Designing a nanobody against a Micromonospora flavin reductase

The target is a flavin reductase from Micromonospora, possibly just one domain of it: MSRRPRPHQPMRPAWLCRNCAAPWPCAPAQLHLATEFYGHSVALAFYLAANMQDAVHDLYSLGVHPDPRALHARFLGWLSLTRRPHRYDVR

The starting nanobody, numbered sequentially like the target rather than by an antibody scheme: QVQLVESGGGLVQPGGRLRLSCAASGFTFRIYTMQWYRQSPGTERELVAAISPDGGKTDYGDSVKGRFTISRDNAKTTVYLEMNSLKPEDTATYYCSAGQVLDVYWGRGTQVTVSS

Computed backbone of the complex, before any changes:
Amino acid sequence: MSRRPRPHQPMRPAWLCRNCAAPWPCAPAQLHLATEFYGHSVALAFYLAANMQDAVHDLYSLGVHPDPRALHARFLGWLSLTRRPHRYDVR
Amino acid sequence: QVQLVESGGGLVQPGGRLRLSCAASGFTFRIYTMQWYRQSPGTERELVAAISPDGGKTDYGDSVKGRFTISRDNAKTTVYLEMNSLKPEDTATYYCSAGQVLDVYWGRGTQVTVSS
Repeated sequence: MSRRPRPHQPMRPAWLCRNCAAPWPCAPAQLHLATEFYGHSVALAFYLAANMQDAVHDLYSLGVHPDPRALHARFLGWLSLTRRPHRYDVR
Repeated sequence: QVQLVESGGGLVQPGGRLRLSCAASGFTFRIYTMQWYRQSPGTERELVAAISPDGGKTDYGDSVKGRFTISRDNAKTTVYLEMNSLKPEDTATYYCSAGQVLDVYWGRGTQVTVSS
């Protein structure tokens, strides 16, 4: 008898994965999100942007000035790797 | 040089209590979230507790809520984990960690064993 693995959810305000302790979204979280949002890439981008905004608010509450390029790369930069070639290549 | 040094682990009977400490140096402690994670052999690491830089917000793993308390002393650059009503399933290596959205540091861990 086994339990399902726990979801790879963020722990705020550090935004570490509650399971693997990697910076969220960790690799398992990215895979889960890409699967969950299959065919809905705009919705996924909005979801991640909302989480990034929450991280900005957490940093501001600490008196830390975020580097927006670093935050963008962390939360949104991996999305280019989830692009599916199902449509077709542009000639 | 960042250092996180855990202490206070050991062997304890079920129902017992322990207090872990983590002495921090080499970074601006007061702007980092401090947390404890734990790991048993063959399992994934899991969150035990986290505390915001000013101490105003805490978060706990579901299995330890109500039994464990995290606290911090920014003047001593030290974070604590008070563990009450300990159970055999709390047996693990406990790691102190300091996190800010873009930075994470880890201690070497301290062993906690709960056995009758």

All the structures here, and every gain or loss in binding, come from computation and have not been checked by experiment.

1. We begin with Ser52Glu/Gln100Trp. In the nanobody's CDR2, Ser52 grazes the target's Pro13, while Gln100 in CDR3 rests against the target's Leu59 and Val64. Predicted binding is far weaker, and we keep the starting design. The variant has no reliable pose, so there are no new contacts to read. A charge beside proline or a bulky indole could each be responsible.

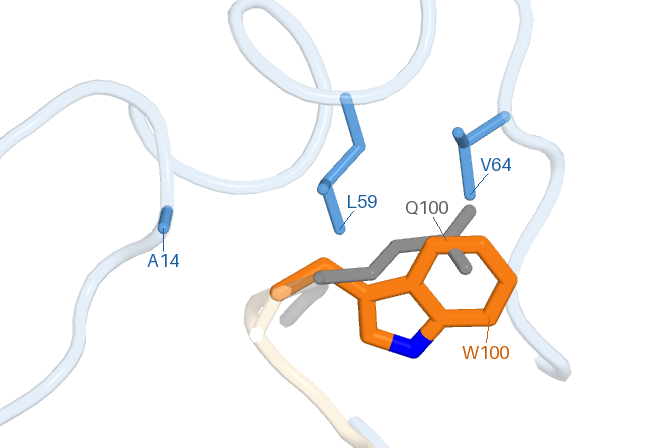
Gln100Trp near the target's Ala14, Leu59 and Val64, with the old side chain in gray, the new one in orange and target residues in blue. In every panel, a dashed line is a polar contact in that particular model; a bond that most other predictions lack is treated as absent in the text.

2. Next comes Ser52Asp/Val101Glu. Ser52 has its light touch on the target's Pro13, and Val101 in CDR3 meets the target's Leu59 while its backbone hydrogen-bonds to Arg74. The pair scores far below the starting design and is dropped. No dependable complex emerges. Both mutations bring a carboxylate toward nonpolar surface, where shedding water is probably costly.

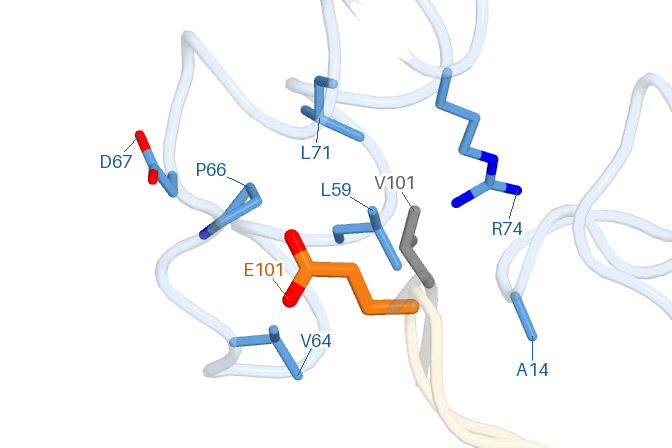
Val101Glu among target residues including Leu59, Leu71 and Arg74.

3. Gly99Ala/Gln100Asn changes two neighbors in CDR3. Gly99 only brushes the target's Ala14, and Gln100 lies against Leu59 and Val64. This step is predicted to strengthen binding and gives us the best design so far. Ala99 now packs against the target's Leu16, and Asn100 keeps Leu59. Elsewhere, the nanobody's Glu44, Arg45 and Val101 gain the target's Cys20, Ala21 and Trp15, respectively, while its Tyr37 loses Arg18 and its Leu102 loses Ala70. An added methyl and a shorter amide may seat the loop better, though we cannot separate their effects.

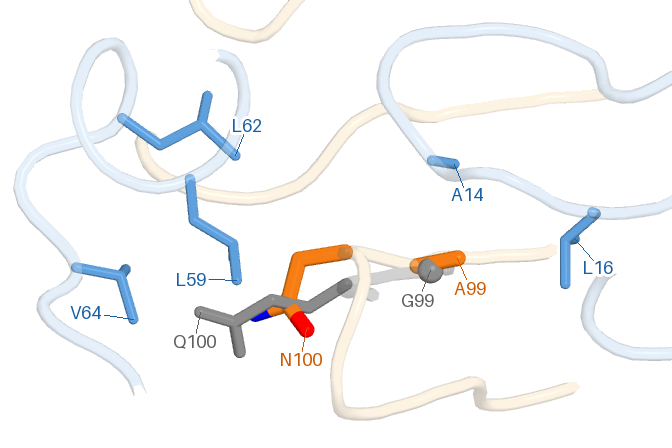
Gly99Ala/Gln100Asn with the target's Ala14, Leu16, Leu59, Leu62 and Val64.

4. Now consider Thr33Met/Ala99Lys. Thr33 in CDR1 sits against the target's Ala14, and Ala99 against its Leu16. Predicted affinity is much lower than for the best design so far, so neither mutation stays. The model cannot place this variant with confidence. Both side chains are much longer than before, and I suspect there is too little room beside this target loop, particularly for a charge.

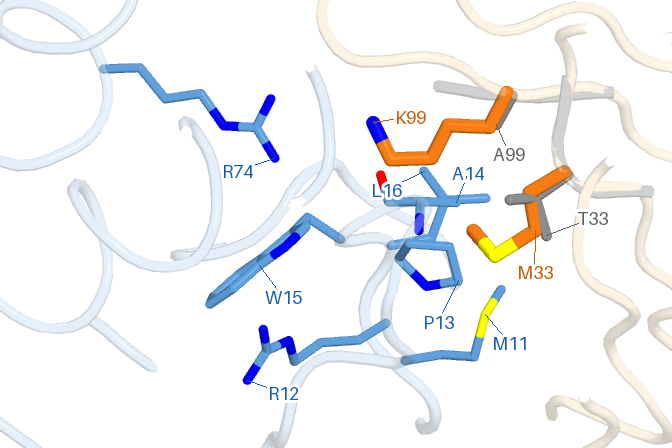
Thr33Met/Ala99Lys laid onto the earlier design's pose, with target residues Met11 through Leu16 and Arg74.

5. Ser97Thr/Leu102Trp alters two CDR3 positions. Ser97 makes marginal contact with the target's Leu16, and Leu102 nestles against Leu59 and Pro66. The variant scores well below the best design so far, and we set it aside. Its pose is uncertain. Tryptophan may be too large for the leucine's place, or the branched threonine may crowd the base of the loop.

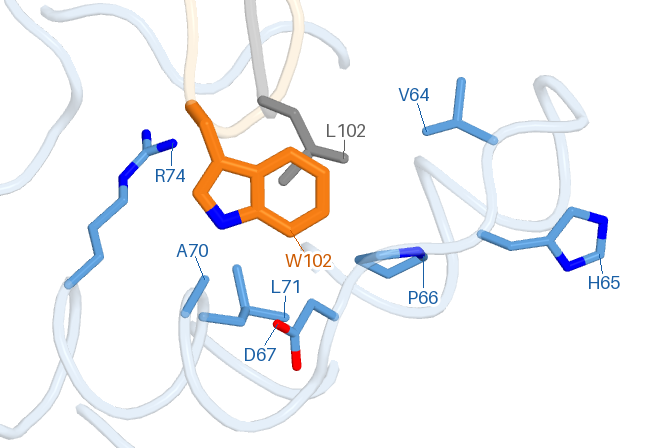
Leu102Trp near target residues including Val64, Pro66, Ala70 and Leu71.

6. Ala50Leu is a single mutation in CDR2, where the alanine touches the target's Met11. It is predicted to weaken binding, so Ala50 stays. Leucine still reaches Met11, but the nanobody's Leu47 loses its backbone hydrogen bond with the target's Arg18, and its Glu44 and Arg45 let go of Cys20 and Ala21. The extra bulk probably nudges the target loop away from the framework.

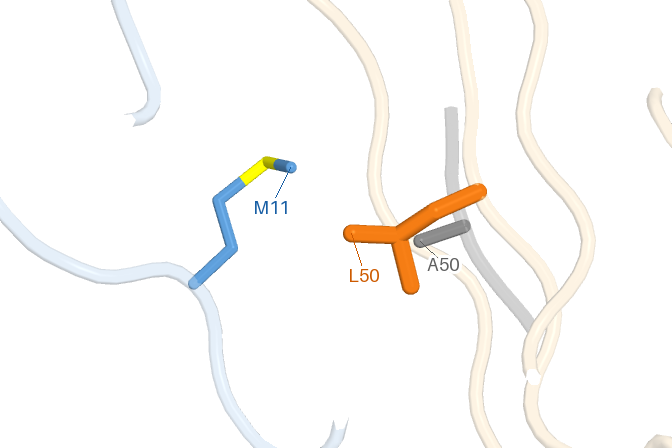
Ala50Leu beside the target's Met11.

7. We turn to Pro53Gly/Ser97Glu. Pro53 in CDR2 leans on the target's Leu62, and Ser97 skims Leu16. Predicted binding is much weaker, and the best design so far is unchanged. With no trustworthy pose, we can only infer why. Glycine removes a rigid, nonpolar ring, while glutamate puts a charge near a leucine, and either could be costly.

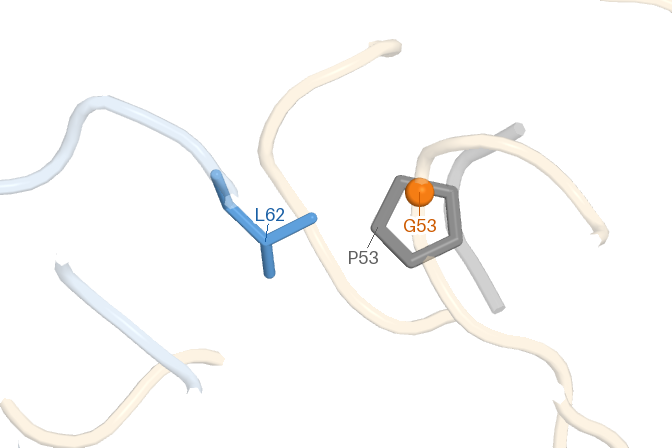
Pro53Gly beside the target's Leu62.

8. Thr33Ser/Ser97Gly trims two side chains. Thr33 contacts the target's Ala14, and Ser97 is just within reach of Leu16. This pair scores above the best design so far and takes its place. Ser33 keeps Ala14, while Gly97 makes no lasting contact. The nanobody's Ile31 gains the target's Val64, its Gln35 trades Met11 for Leu16, and its Lys57 hydrogen-bonds to the backbone of Arg12. Its Tyr37 and Glu44 lose Leu16 and Cys20, respectively. Less bulk may let the surfaces settle together, although neither mutation is tested alone.

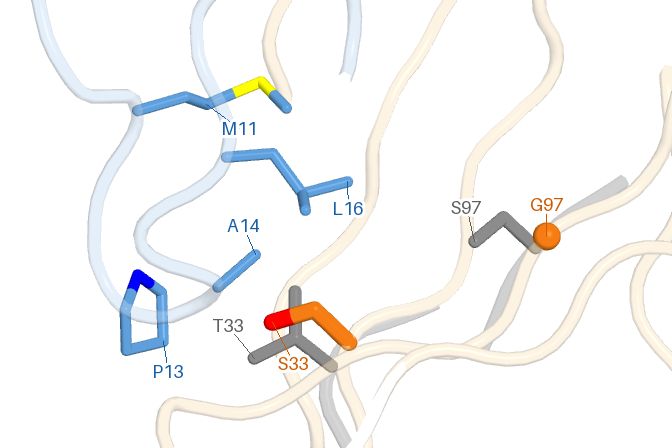
Thr33Ser/Ser97Gly with the target's Met11, Pro13, Ala14 and Leu16.

9. Asn100Pro replaces the CDR3 asparagine that lies against the target's Leu59. Predicted affinity is far lower, and we keep Asn100. No convincing pose is found. Proline restricts the backbone and removes its amide hydrogen, so it probably disrupts the loop shape that presents the neighboring residues to the target.

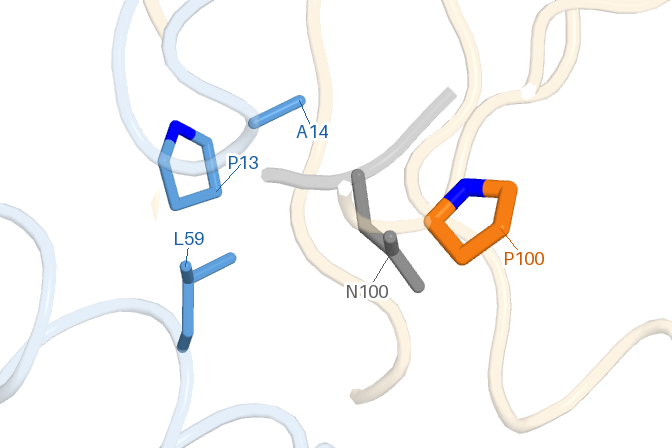
Asn100Pro near the target's Pro13, Ala14 and Leu59.

10. In Ala99Arg/Leu102Pro, the outgoing alanine touches the target's Leu16 and the outgoing leucine touches Leu59. Together these mutations are predicted to weaken binding greatly, and both are discarded. The complex cannot be modelled reliably. Arginine, like lysine in step 4, may be too long and charged for position 99, but a proline in CDR3 is an equally plausible cause.

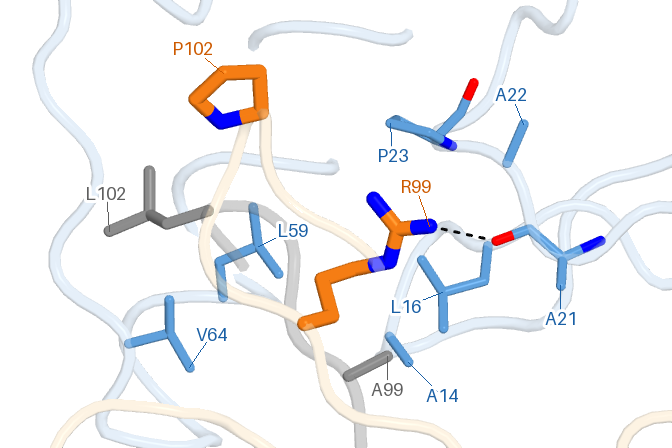
Ala99Arg/Leu102Pro with target residues including Ala14, Leu16, Leu59 and Val64.

11. Val101Ala shortens a CDR3 residue that now contacts the target's Trp15, Ala55 and Leu59 and bonds through its backbone to Arg74. Predicted binding is stronger, making this the best design so far. Alanine gives up Ala55 but keeps the rest. Meanwhile, the nanobody's Ser33 hydrogen-bonds to the backbone of the target's Ala14, and its Tyr37 both packs against Arg18 and bonds to that residue's backbone. The likely lesson is that a smaller side chain here lets other parts of the interface close up.

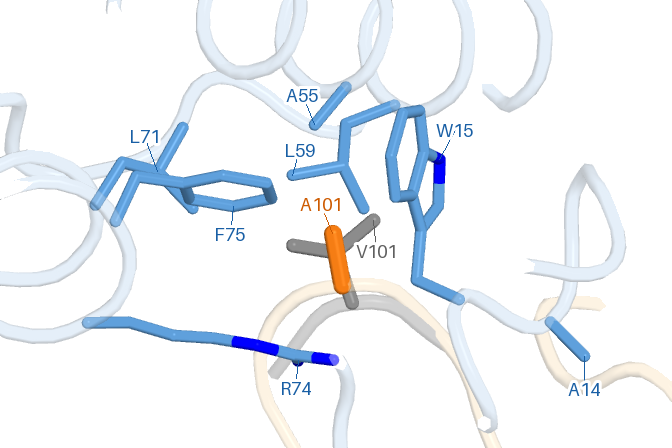
Val101Ala among target residues including Trp15, Ala55, Leu59 and Arg74.

12. Pro53Leu/Asp59Trp changes two CDR2 residues. Pro53 rests on the target's Pro13 and Leu62, and Asp59 forms a salt bridge with its Arg18. The result scores far below the best design so far and is not kept. The pose shifts: Leu53 makes a backbone hydrogen bond with the target's Leu62 and touches Gly63 and Val64, while Trp59 meets Pro13, Ser61 and Leu62. Among other changes, the nanobody's Ser33 leaves the target's Ala14 for Leu62. The new contacts apparently cannot make up for the lost salt bridge and the original fit.

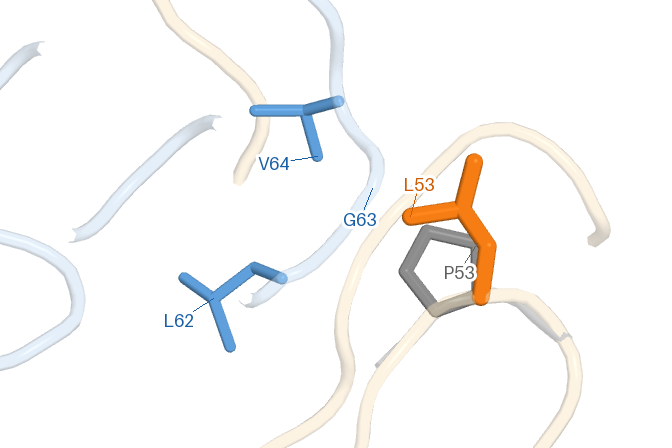
Pro53Leu with the old binder laid onto the new pose, beside the target's Leu62, Gly63 and Val64.

13. Next is Arg30Gln/Ser52Met. Arg30 in CDR1 grazes the target's Leu62, and Ser52 by now packs against Pro13. Predicted affinity is essentially unchanged, so we stay with the best design so far. Gln30 and Met52 keep those same contacts. However, the nanobody's Ser33 and Lys57 lose their hydrogen bonds to the target's backbone, and its Ala50 loses Met11. Position 52 seems able to hold a larger neutral residue, and the contacts do not explain why these losses cost so little.

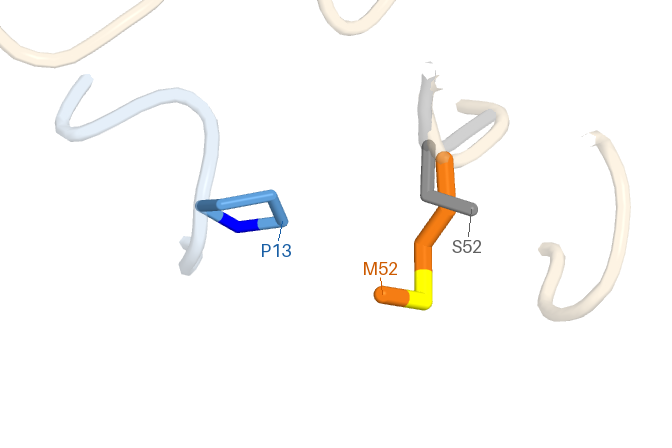
Ser52Met beside the target's Pro13.

14. Now we take Lys57Gln/Ala101Tyr. Lys57 in CDR2 bonds to the backbone of the target's Arg12, while Ala101 touches Trp15 and Leu59 and bonds to Arg74. Predicted binding is far weaker, and both mutations are left behind. The placement of the nanobody becomes uncertain. Since alanine is favored even over valine at 101, tyrosine probably overfills the site, though losing the lysine may contribute.

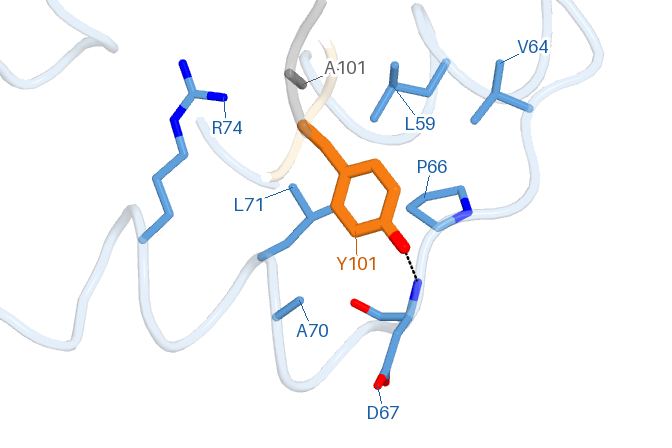
Ala101Tyr among target residues including Leu59, Pro66, Leu71 and Arg74.

15. With Ala50Ser/Leu102His, we replace the alanine against the target's Met11 and the leucine that now lies against Leu59, Pro66 and Leu71. The variant scores far below the best design so far, which we retain. It yields no credible pose. Each mutation puts a polar group against a hydrophobic surface, a plausible penalty at either site.

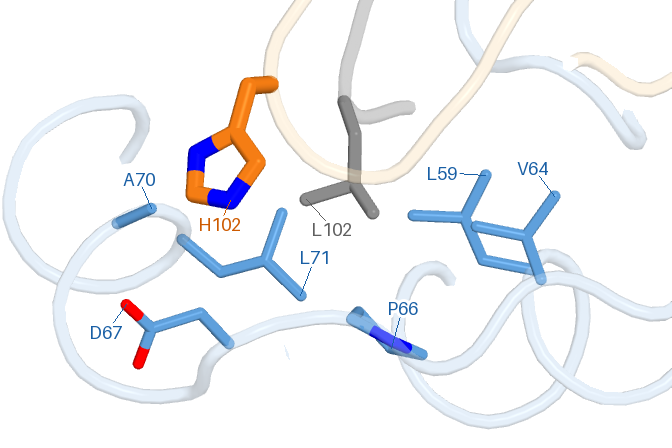
Leu102His among target residues including Leu59, Pro66 and Leu71.

16. Lys57Asp/Ala101Val replaces the lysine bonded to the backbone of the target's Arg12, along with the alanine that meets Trp15, Leu59 and Arg74. Predicted affinity is much lower, and neither change is carried forward. Asp57 finds no steady partner, while Val101 keeps alanine's contacts and regains the target's Ala55. The nanobody's Ile31 and Ser52 lose the target's Val64 and Pro13, respectively, and its Ser33 loses the hydrogen bond to Ala14. Restoring valine undoes step 11, and the size of the drop suggests that aspartate adds a penalty of its own.

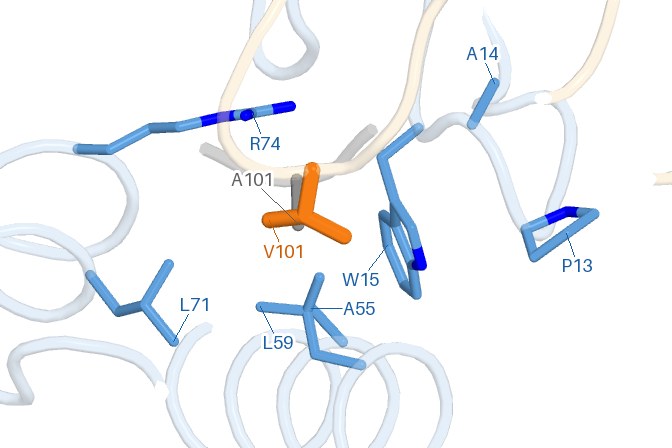
Ala101Val among target residues including Trp15, Ala55, Leu59 and Arg74.

The best design overall is the one from step 11, carrying Thr33Ser/Ser97Gly/Gly99Ala/Gln100Asn/Val101Ala. Its predicted binding is far stronger than the starting design's, and its interface is modelled with confidence.

Here is its sequence: QVQLVESGGGLVQPGGRLRLSCAASGFTFRIYSMQWYRQSPGTERELVAAISPDGGKTDYGDSVKGRFTISRDNAKTTVYLEMNSLKPEDTATYYCGAANALDVYWGRGTQVTVSS

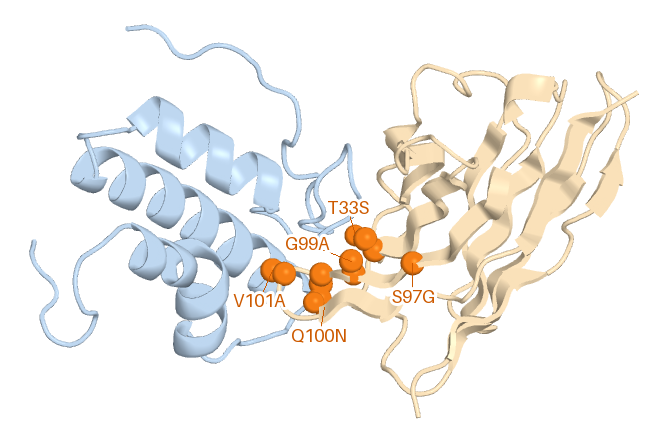
The whole final complex, with the target in pale blue, the binder in pale orange and the side chains that differ from the start as orange spheres.

So what does this target want? The predictions favor a close fit along its loop from Met11 to Ala21, with small binder residues: Ser33, Ala50, Gly97 and Ala99. Around them, the nanobody's Tyr37, Leu47, Val104 and Trp106 supply nonpolar packing, although these were never varied. Its Ser33, Tyr37, Lys57 and Tyr60 provide hydrogen bonds to that loop, and its Asp59 pairs with the target's Arg18.

Against the target's hydrophobic patch of Leu59, Leu62, Val64, Pro66 and Leu71, the predictions favor the binder's Ile31, Pro53 and Leu102, along with a compact Asn100. Position 101 does best as alanine, tucked against the target's Trp15 and Leu59 with its backbone bonded to Arg74. Binder positions 30 and 52 appear to tolerate neutral replacements.

The clearest things to avoid, each tested alone, are proline at binder position 100 and extra bulk at 50 or 101. Paired mutations also argue, less directly, against acids at 52, 57, 97 or 101, long basic residues at 99, aromatic rings at 100 to 102, and giving up Pro53 or Asp59. Overall, the predictions favor small adjustments that let the existing contacts close up.